Interviewer: The target is a RING-CH-type domain-containing protein from Bacteria candidate phyla: MNLDRIRAAVREKLDSGDLPPEKCLITWFGPGSGQLCVVCERVIAAADIECECEHPRGGLMRFHQACFAAWDEARQDMAPA

The starting antibody Fv, with its heavy (HC) and light (LC) chains each numbered sequentially, is: VH: QVQLQESGPGLVKPSETLSLTCTVSGFVDPDDGSHWVRQAPGKGLEWLGVISSTKTAYYNTPFTSRLTISVDTSKNQFSLKLSSVTAADTAVYYCARGNGLIFEHWGQGTLVTVSS VL: EIVLTQSPDFQSVTPKEKVTITCRASQSVINNLHWYQQKPDQSPKLLIKHASELQSGIPSRFSGSGSGTDFTLTINSLEAEDAATYYCQQIFQKPATFGQGTKLEIK

Structure prediction before any mutation:
């Protein structure tokens, strides 16, 4: 998925509330777990870098690295400082 | 400004549980992680683990069976319990906090000696 | 686990000299590499975050550079108060790890 499609998916999910705007409490990076990315909804393969985000609204979000970067950038425009 | 202070016994007997508390004063950012780090005499820094404001803890692999980190937000404190200690657990223990898991604030450290 | 290897382990330095300390990561940490200073009998202090961001209150003679696996801490005009042990650190991938440390002493 290219960056423009990733950014569009992020904005749609932030606007709909499917993704929260608050920053992660704890974030870890590592090999893909084989679980779905919360942005693109595709498998995070073992060769990919996975971001594992513990979120203040509870639960664990998993992202491809590029999807995380796009979410983290876009959420900052929405969340107050 | 944030200030951190470790407290607890300086001497612990082998096989017992090492218990420390970090008291946080000043502005407390609830999104900061609360960490424990130790340093054996003459050695480098070793990360033990972190607890988030939602009370989720992550531990360094060698300590997963022996280490518990907890938080008491009503007292602005977080704690470490390390069970079944040996002489290898003798170290200065530091608490630390910071944004994005960066250790911006450190306590002054407390020496814990494991000895008969 | 990501191993951080510092070089040198020890260096005897003269005031006013430029000092370079290196940190090599066993895997890429992108820019998630941080530097701490620990003076004798003191707790560590954050110097540099994200490879090159100088922490507030740290003198401008300190700088950091690098990305991926190779990182450098530079002290551009060493002062006597800079005698300390310096640690690199990553918390990009669990478990968080530190380098073994670089001790600087004044000649």
């Amino acid at each position: 998925m290219n960056l423009d499609r990733i950014r569009a998916a992020v904005r749609e999910k932030l606007d709909s509330g499917d993704l929260p705007p608050e920053k992660c409490l704890i974030t870890w990076f590592g090999p893909g777990s084989g679980q779905l990315c919360v942005v693109c909804e595709r498998v995070i393969a073992a060769a990919d870098i996975e971001c594992e985000c513990e979120h203040p609204r509870g639960g664990l979000m998993r992202f491809h690295q590029a999807c995380f970067a796009a979410w983290d950038e876009a959420r900052q425009d929405m969340a107050p400082a | 400004q944030v200030q951190l202070q470790e407290s607890g016994p300086g001497l612990v007997k082998p096989s017992e549980t090492l218990s420390l508390t970090c008291t946080v004063s000043g502005f407390v950012d609830p999104d900061d992680g609360s960490h424990w780090v130790r340093q054996a005499p003459g050695k480098g820094l070793e990360w033990l683990g972190v607890i988030s404001s939602t009370k989720t803890a992550y531990y360094n692999t060698p300590f997963t069976s022996r280490l518990t980190i907890s938080v008491d937000t009503s007292k602005n404190q977080f704690s470490l319990k390390l069970s079944s200690v040996t002489a290898a657990d003798t170290a200065v223990y530091y608490c630390a906090r910071g944004n994005g898991l960066i250790f911006e604030h450190w306590g002054q450290g407390t020496l814990v000696t494991v000895s008969s | 686990e990501i191993v951080l290897t510092q070089s040198p382990d020890f260096q005897s330095v003269t005031p006013k000299e430029k000092v370079t300390i290196t940190c090599r990561a066993s895997q890429s940490v992108i820019n998630n590499l941080h530097w701490y200073q620990q003076k004798p009998d003191q707790s560590p202090k954050l110097l540099i975050k994200h490879a090159s961001e100088l922490q507030s209150g740290i003198p401008s003679r300190f700088s950091g550079s690098g990305s991926g696996t190779d990182f450098t801490l530079t002290i551009n005009s060493l002062e006597a108060e800079d005698a300390a042990t310096y640690y690199c650190q990553q918390i990009f991938q669990k478990p968080a790890t530190f380098g073994q440390g670089t001790k600087l002493e004044i000649k």

Designer: Every structure and outcome here is a computed prediction, with no lab measurement behind it.

Interviewer: The first variant combines HC D31Q and N99E. HC Asp31 rests against target Lys23 and Leu25, and HC Asn99 hydrogen-bonds to that lysine. What is the expected binding outcome?

Designer: Probably unchanged binding, so the start remains the parent. HC Glu99 forms a salt bridge with target Lys23, but HC Gln31 keeps only the leucine contact. Gains and losses may cancel.

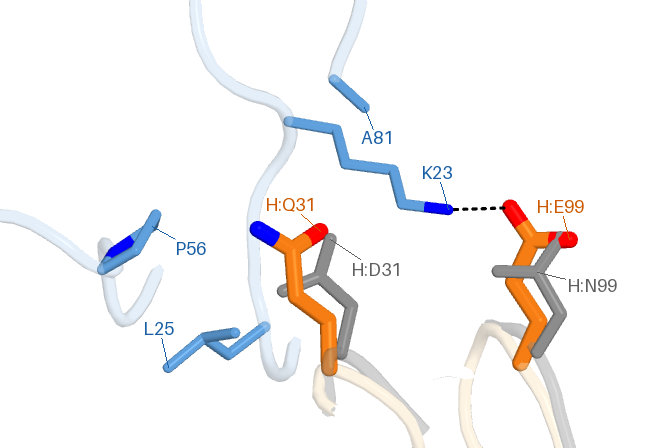
HC D31Q and N99E near target Lys23 and Leu25, with old side chains gray, new ones orange and target residues blue. Each close-up shows one of several predicted models, with close polar atoms joined by dashes; the text counts only contacts that most of the models share.

Interviewer: HC Ser52 touches target Leu25 and Ile26 and hydrogen-bonds to target Glu54. What's the binding verdict on HC S52T?

Designer: Indifferent: no real change is predicted, and the parent stays. Threonine makes the same contacts, presumably because it is also small and carries a hydroxyl.

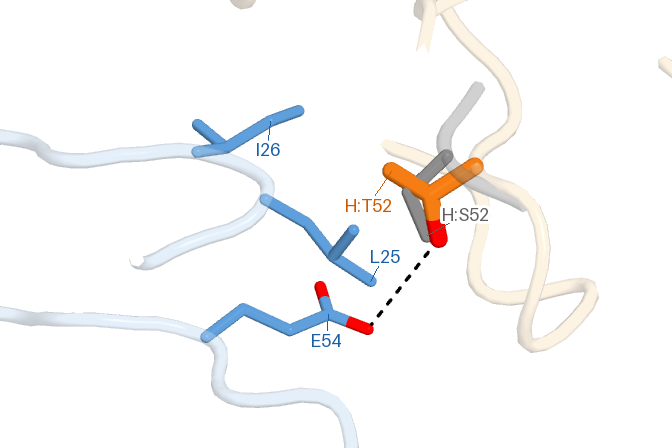
HC S52T beside target Leu25, Ile26 and Glu54.

Interviewer: HC S52E and T56N replace two hydrogen-bond partners of target Glu54. True or false: they make a weaker binder.

Designer: True, it is predicted to weaken. The variant's placement is too uncertain to read contacts from, though a glutamate beside target Glu54 could plausibly cause charge repulsion.

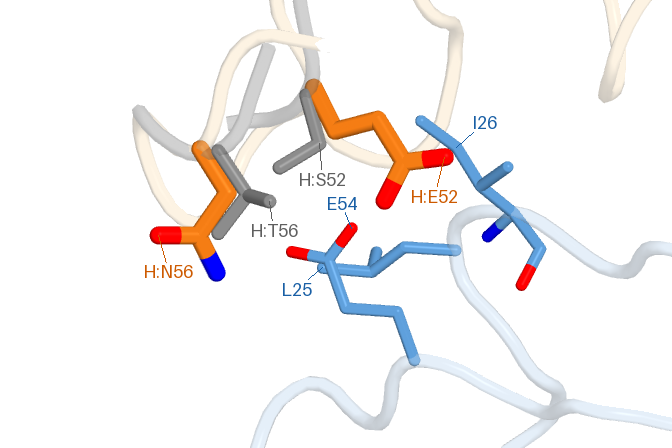
HC S52E and T56N, laid onto the parent's pose, with target Leu25, Ile26 and Glu54.

Interviewer: HC G33V and G100N replace glycines that have no consistent target contact. What outcome do you expect?

Designer: Probably much improved binding, and this becomes the parent. HC Val33 lies against target Leu25 and Ile26. HC Asn100 touches target Ile26 and hydrogen-bonds to both the backbone and side chain of target Thr27. Filling space along this strand seems to outweigh the hydrogen bonds lost by HC Thr56 and Asn99, but neither substitution can be credited alone.

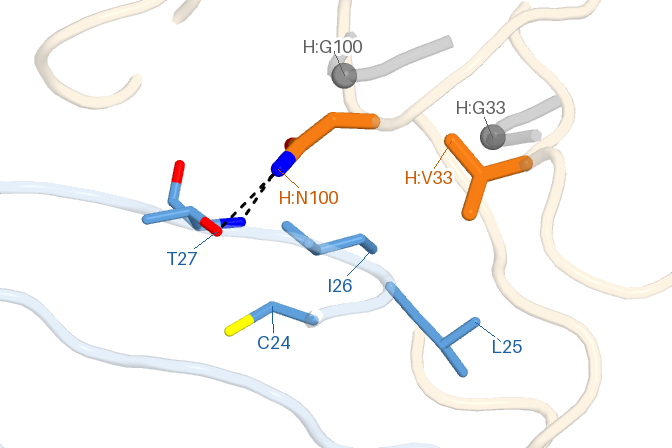
HC G33V and G100N against target Leu25, Ile26 and Thr27.

Interviewer: What's the verdict on HC Y58P with LC I30L? HC Tyr58 covers target Ile26 and Trp28, while LC Ile30 grazes target Gln65.

Designer: Unfavorable: weaker predicted binding. HC Pro58 hardly reaches target Trp28, and LC Leu30 stays peripheral. Losing the aromatic ring is the likelier cause, and proline may also strain the backbone.

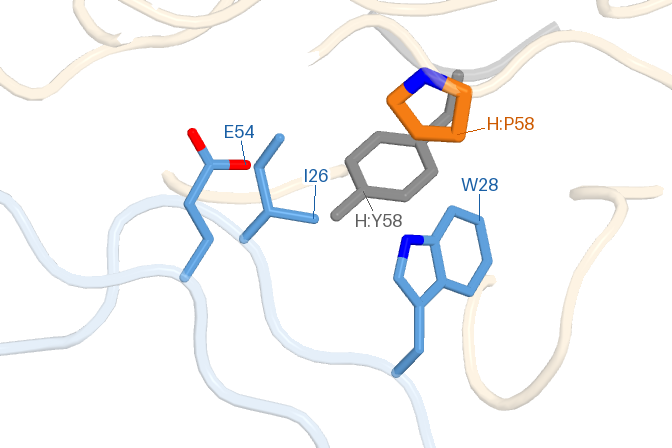
HC Y58P near target Ile26, Trp28 and Glu54.

Interviewer: HC N100L replaces the asparagine bonded to target Thr27, and LC Q93E changes a glutamine skimming target Trp28 through Pro31. True or false: the pair weakens binding.

Designer: True, as modelled. HC Leu100 still touches target Ile26, but its side chain cannot hydrogen-bond, which probably explains the drop. LC Glu93 remains marginal.

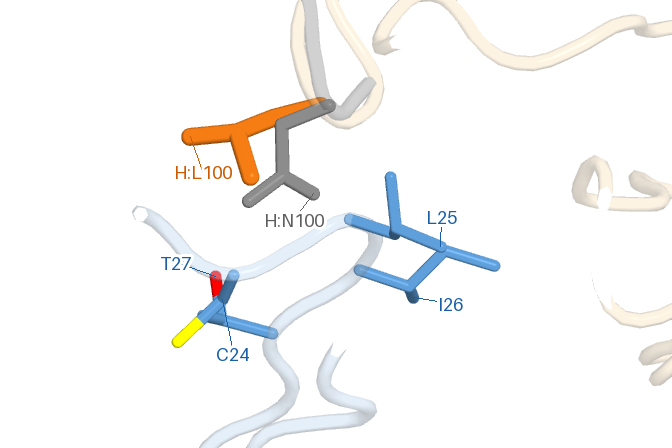
HC N100L beside target Ile26 and Thr27.

Interviewer: What should we expect from HC N99D with LC I91T? In this parent, HC Asn99 only brushes target Lys23, and LC Ile91 just reaches target Thr27 and Trp28.

Designer: Improved binding is expected, and both carry forward. HC Asp99 forms a salt bridge with target Lys23, HC Thr56 regains its bond to target Glu54, and HC Thr54 meets target Pro56. LC Thr91 still makes little contact. The charge pair may help, although the earlier variant with glutamate had that bridge without a net gain.

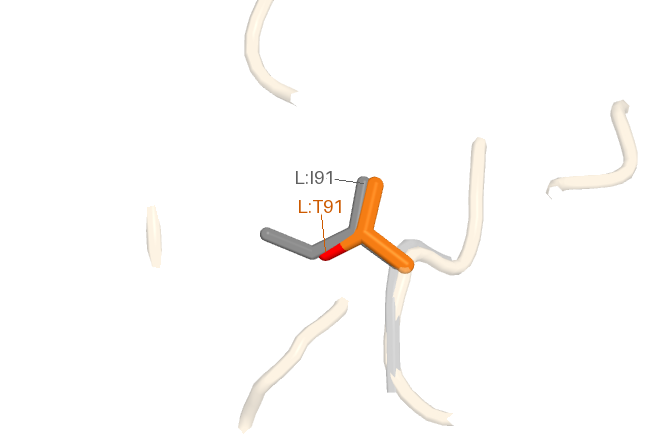
LC I91T, with no target residue close enough to be drawn.

Interviewer: And the verdict on LC I30G with K94R? LC Ile30 sits at the edge of target Gln65, and LC Lys94 lies against target Trp28.

Designer: Indifferent: predicted binding holds level, so the parent stands. LC Arg94 keeps the tryptophan contact and adds a salt bridge to target Glu52, while LC Gly30 loses touch. The bridge may only repay the cost of pulling charges from water.

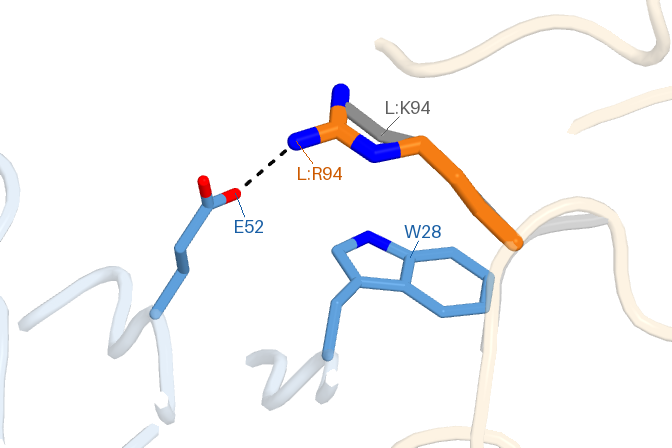
LC K94R with target Trp28 and Glu52.

Interviewer: LC Phe92 rests on target Phe29, their backbones hydrogen-bonded, and LC Ala96 grazes target Trp28. True or false: LC F92S with A96L weakens binding.

Designer: False; predicted binding barely shifts, and neither is kept. LC Ser92 retains the backbone bond and adds another hydrogen bond to target Phe29's backbone. LC Leu96 meets target Trp28 as HC Trp47 loses it. The new contacts may offset the missing ring.

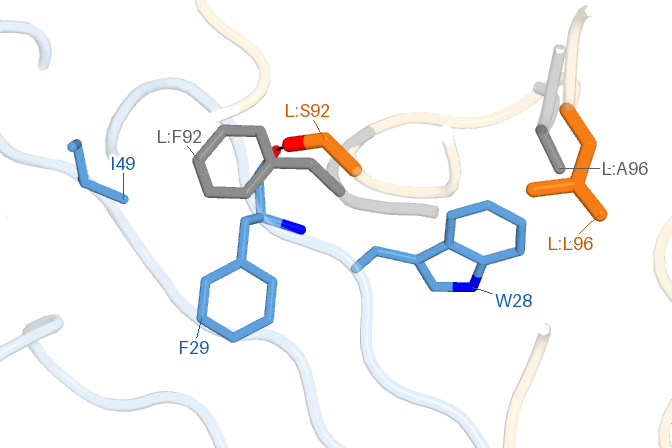
LC F92S and A96L near target Trp28, Phe29 and Ile49.

Interviewer: LC Q93L and A96F replace residues with only glancing contacts around target Trp28. What is the expected outcome?

Designer: Probably greatly diminished binding. LC Leu93 reaches target Phe29 and LC Phe96 meets target Trp28, but HC Trp47 loses that tryptophan and HC Thr56 its hydrogen bond. A rigid ring at LC position 96 may crowd a space that accepts leucine, though either substitution could be responsible.

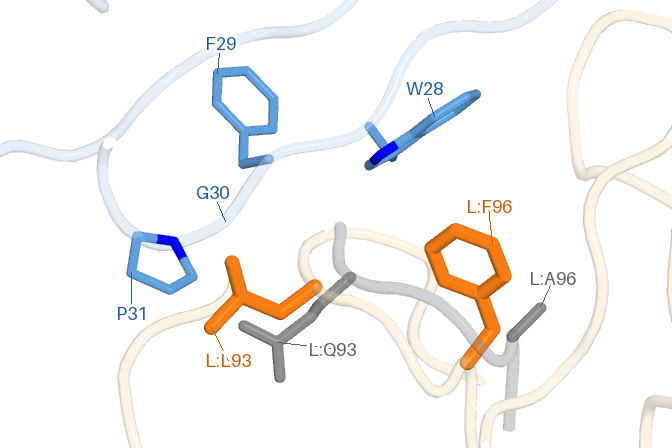
LC Q93L and A96F beside target Trp28, Phe29, Gly30 and Pro31.

Interviewer: What's the verdict on HC V50W with N100Q? Both old residues touch target Ile26, and HC Asn100 bonds to target Thr27.

Designer: Strongly unfavorable: far weaker predicted binding. HC Trp50 still touches target Ile26, and HC Gln100 bonds to target Thr27 and the backbone of Cys24. However, HC Thr54 loses its bond to target Glu54 and its contact with target Pro56. The added bulk may push that loop out of place.

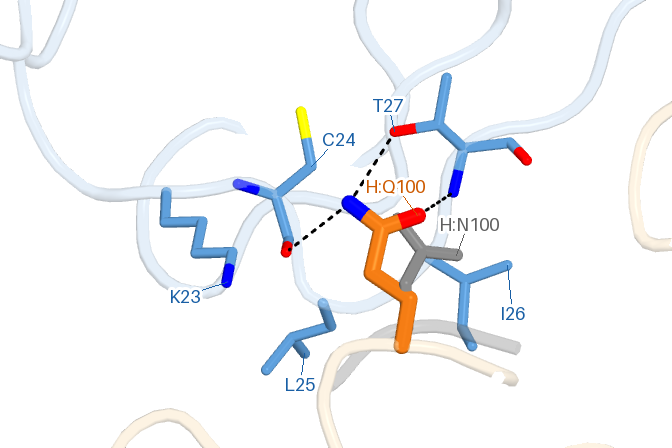
HC N100Q along target Lys23 through Thr27.

Interviewer: HC Tyr58 covers target Ile26 and Trp28, and LC Pro95 brushes that tryptophan. True or false: HC Y58F with LC P95L makes a weaker binder.

Designer: True, much weaker by prediction. HC Phe58 keeps the ring contacts, LC Leu95 makes no lasting contact, and HC Thr56 and Asn100 each lose a hydrogen bond. The proline may hold its loop in shape, but I can't exclude a role for the tyrosine hydroxyl.

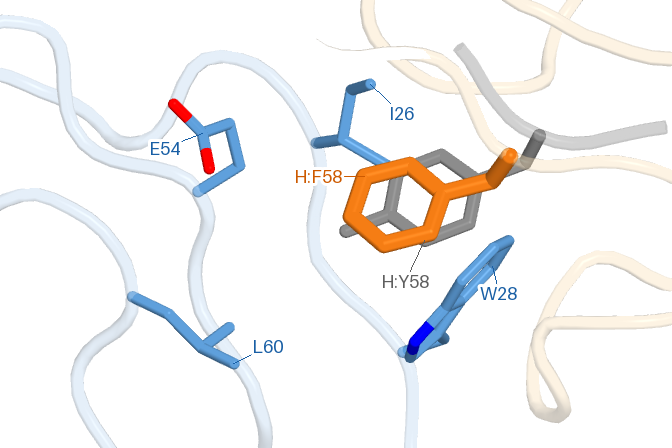
HC Y58F near target Ile26, Trp28 and Glu54.

Interviewer: What do you expect from LC F92P alone, where phenylalanine meets target Phe29 through both ring and backbone?

Designer: Diminished binding is expected. Proline keeps both the backbone bond and the packing, so the contacts don't explain the loss.

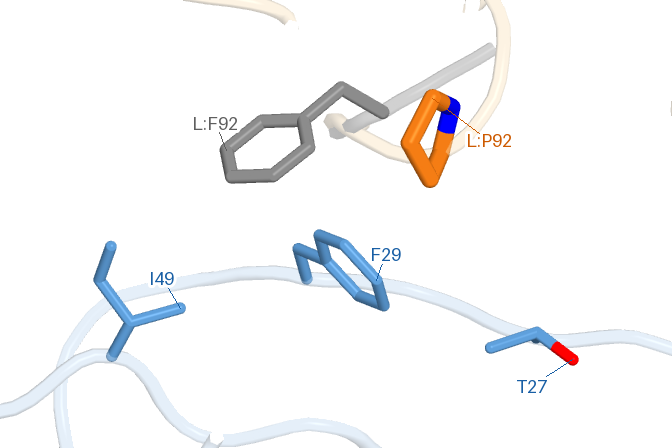
LC F92P with target Thr27, Phe29 and Ile49.

Interviewer: What's the verdict on HC V33Y with Y58V? HC Val33 sits on target Leu25 and Ile26, and HC Tyr58 on target Ile26 and Trp28.

Designer: Unfavorable: weaker modelled binding. HC Tyr33 gives up target Ile26 and reaches toward target Lys23 and Cys24. Neither HC Val58 nor HC Trp47 holds target Trp28, and HC Thr54 loses its hydrogen bond. Poorer coverage of the hydrophobic patch is a plausible reason.

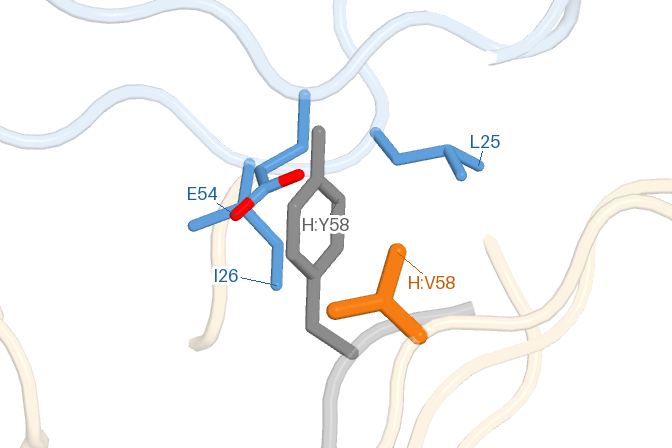
HC Y58V, with the parent laid onto the new pose, near target Leu25, Ile26 and Glu54.

Interviewer: LC Asn32 scarcely reaches target Phe29. True or false: LC N32I weakens binding.

Designer: False, it is predicted to bind more strongly and becomes the parent. LC Ile32 settles against target Phe29, and LC Lys94 gains a salt bridge to target Glu52. This substitution stands alone, so it earns the credit; a nonpolar side chain probably suits that ring better than an amide.

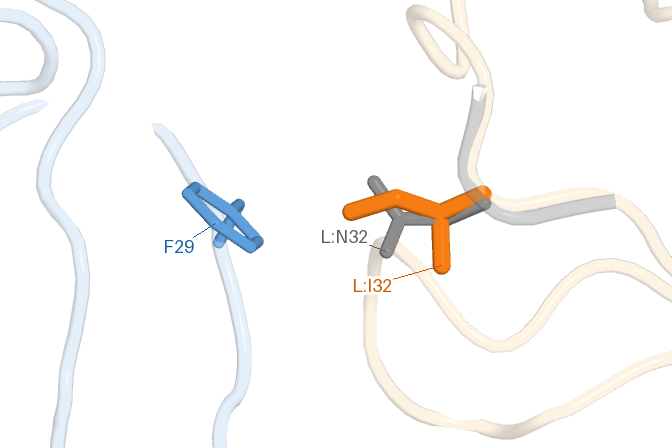
LC N32I beside target Phe29.

Interviewer: HC Ser53 lightly touches target Leu25. What is the expected outcome of HC S53I?

Designer: Probably unchanged binding, so serine stays. Isoleucine also just grazes the leucine, suggesting that hydrophobic bulk adds little unless it is placed to pack.

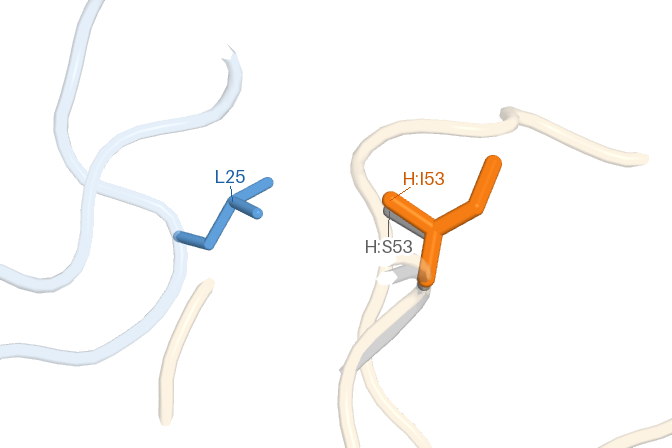
HC S53I near target Leu25.

Interviewer: HC Thr56 now simply leans on target Glu54. What's the verdict on HC T56N alone?

Designer: Indifferent: no real predicted change, and the parent stays. Asparagine keeps the same contact. That points to HC S52E as the trouble in the earlier pair, although the parent differs.

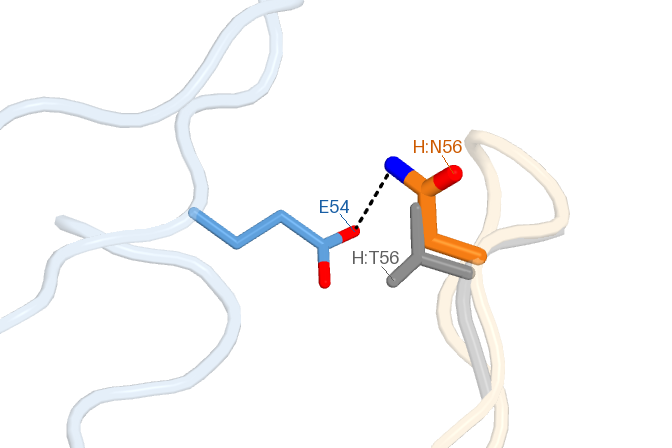
HC T56N beside target Glu54.

Interviewer: HC Leu101 contacts target Ile26 and Trp28, and LC Ile32 contacts target Phe29. True or false: HC L101F with LC I32A weakens binding.

Designer: True, and the predicted loss is large. LC Ala32 falls short of target Phe29. HC Phe101 keeps the leucine's partners, but neighboring HC Asn100 loses a hydrogen bond to target Thr27. Lost packing and crowding may both contribute.

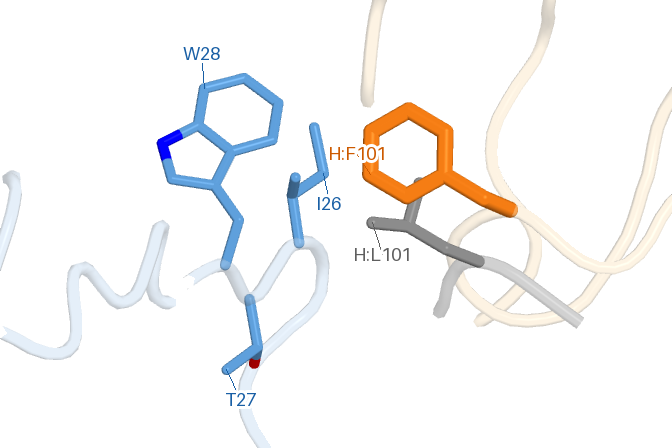
HC L101F against target Ile26, Thr27 and Trp28.

Interviewer: Which design ranks best overall?

Designer: The one carrying HC G33V, N99D and G100N with LC N32I and I91T. It is predicted to bind far better than the start, with a confidently modelled interface: VH: QVQLQESGPGLVKPSETLSLTCTVSGFVDPDDVSHWVRQAPGKGLEWLGVISSTKTAYYNTPFTSRLTISVDTSKNQFSLKLSSVTAADTAVYYCARGDNLIFEHWGQGTLVTVSS VL: EIVLTQSPDFQSVTPKEKVTITCRASQSVINILHWYQQKPDQSPKLLIKHASELQSGIPSRFSGSGSGTDFTLTINSLEAEDAATYYCQQTFQKPATFGQGTKLEIK

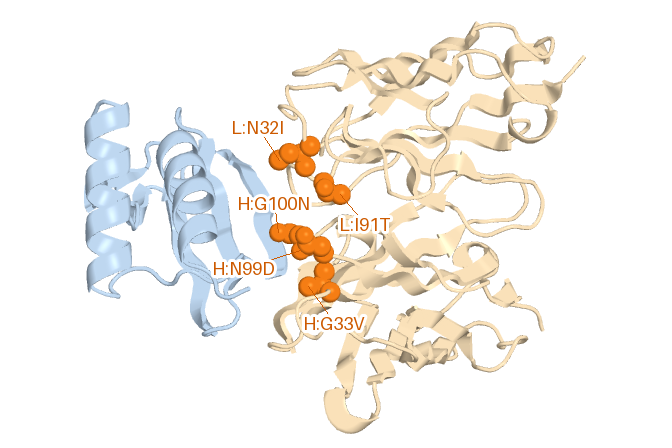
The whole final complex, with the target pale blue, the binder pale orange and side chains that differ from the start as orange spheres.

Interviewer: What does this target want from a binder?

Designer: The predictions favor close coverage of the target strand from Leu25 to Phe29. Moderately sized nonpolar side chains serve at HC Val33, Val50 and Leu101 and LC Ile32, with the rings of HC Trp47 and Tyr58 against target Trp28. HC Asn100 supplies a short amide for target Thr27, and LC Phe92 pairs its backbone with target Phe29.

Around that core, they favor small hydroxyl residues at HC positions 52 and 54 for target Glu54. HC Asp99 and LC Lys94 complement target Lys23 and Glu52, though an added salt bridge doesn't guarantee a gain.

They disfavor proline at LC position 92. With less certainty, because these substitutions come in pairs, they also argue against an acid at HC 52, losing the ring at HC 58, replacing HC Asn100 or LC Pro95, shrinking LC Ile32, and putting large aromatics at HC 33, 50 or 101 or LC 96.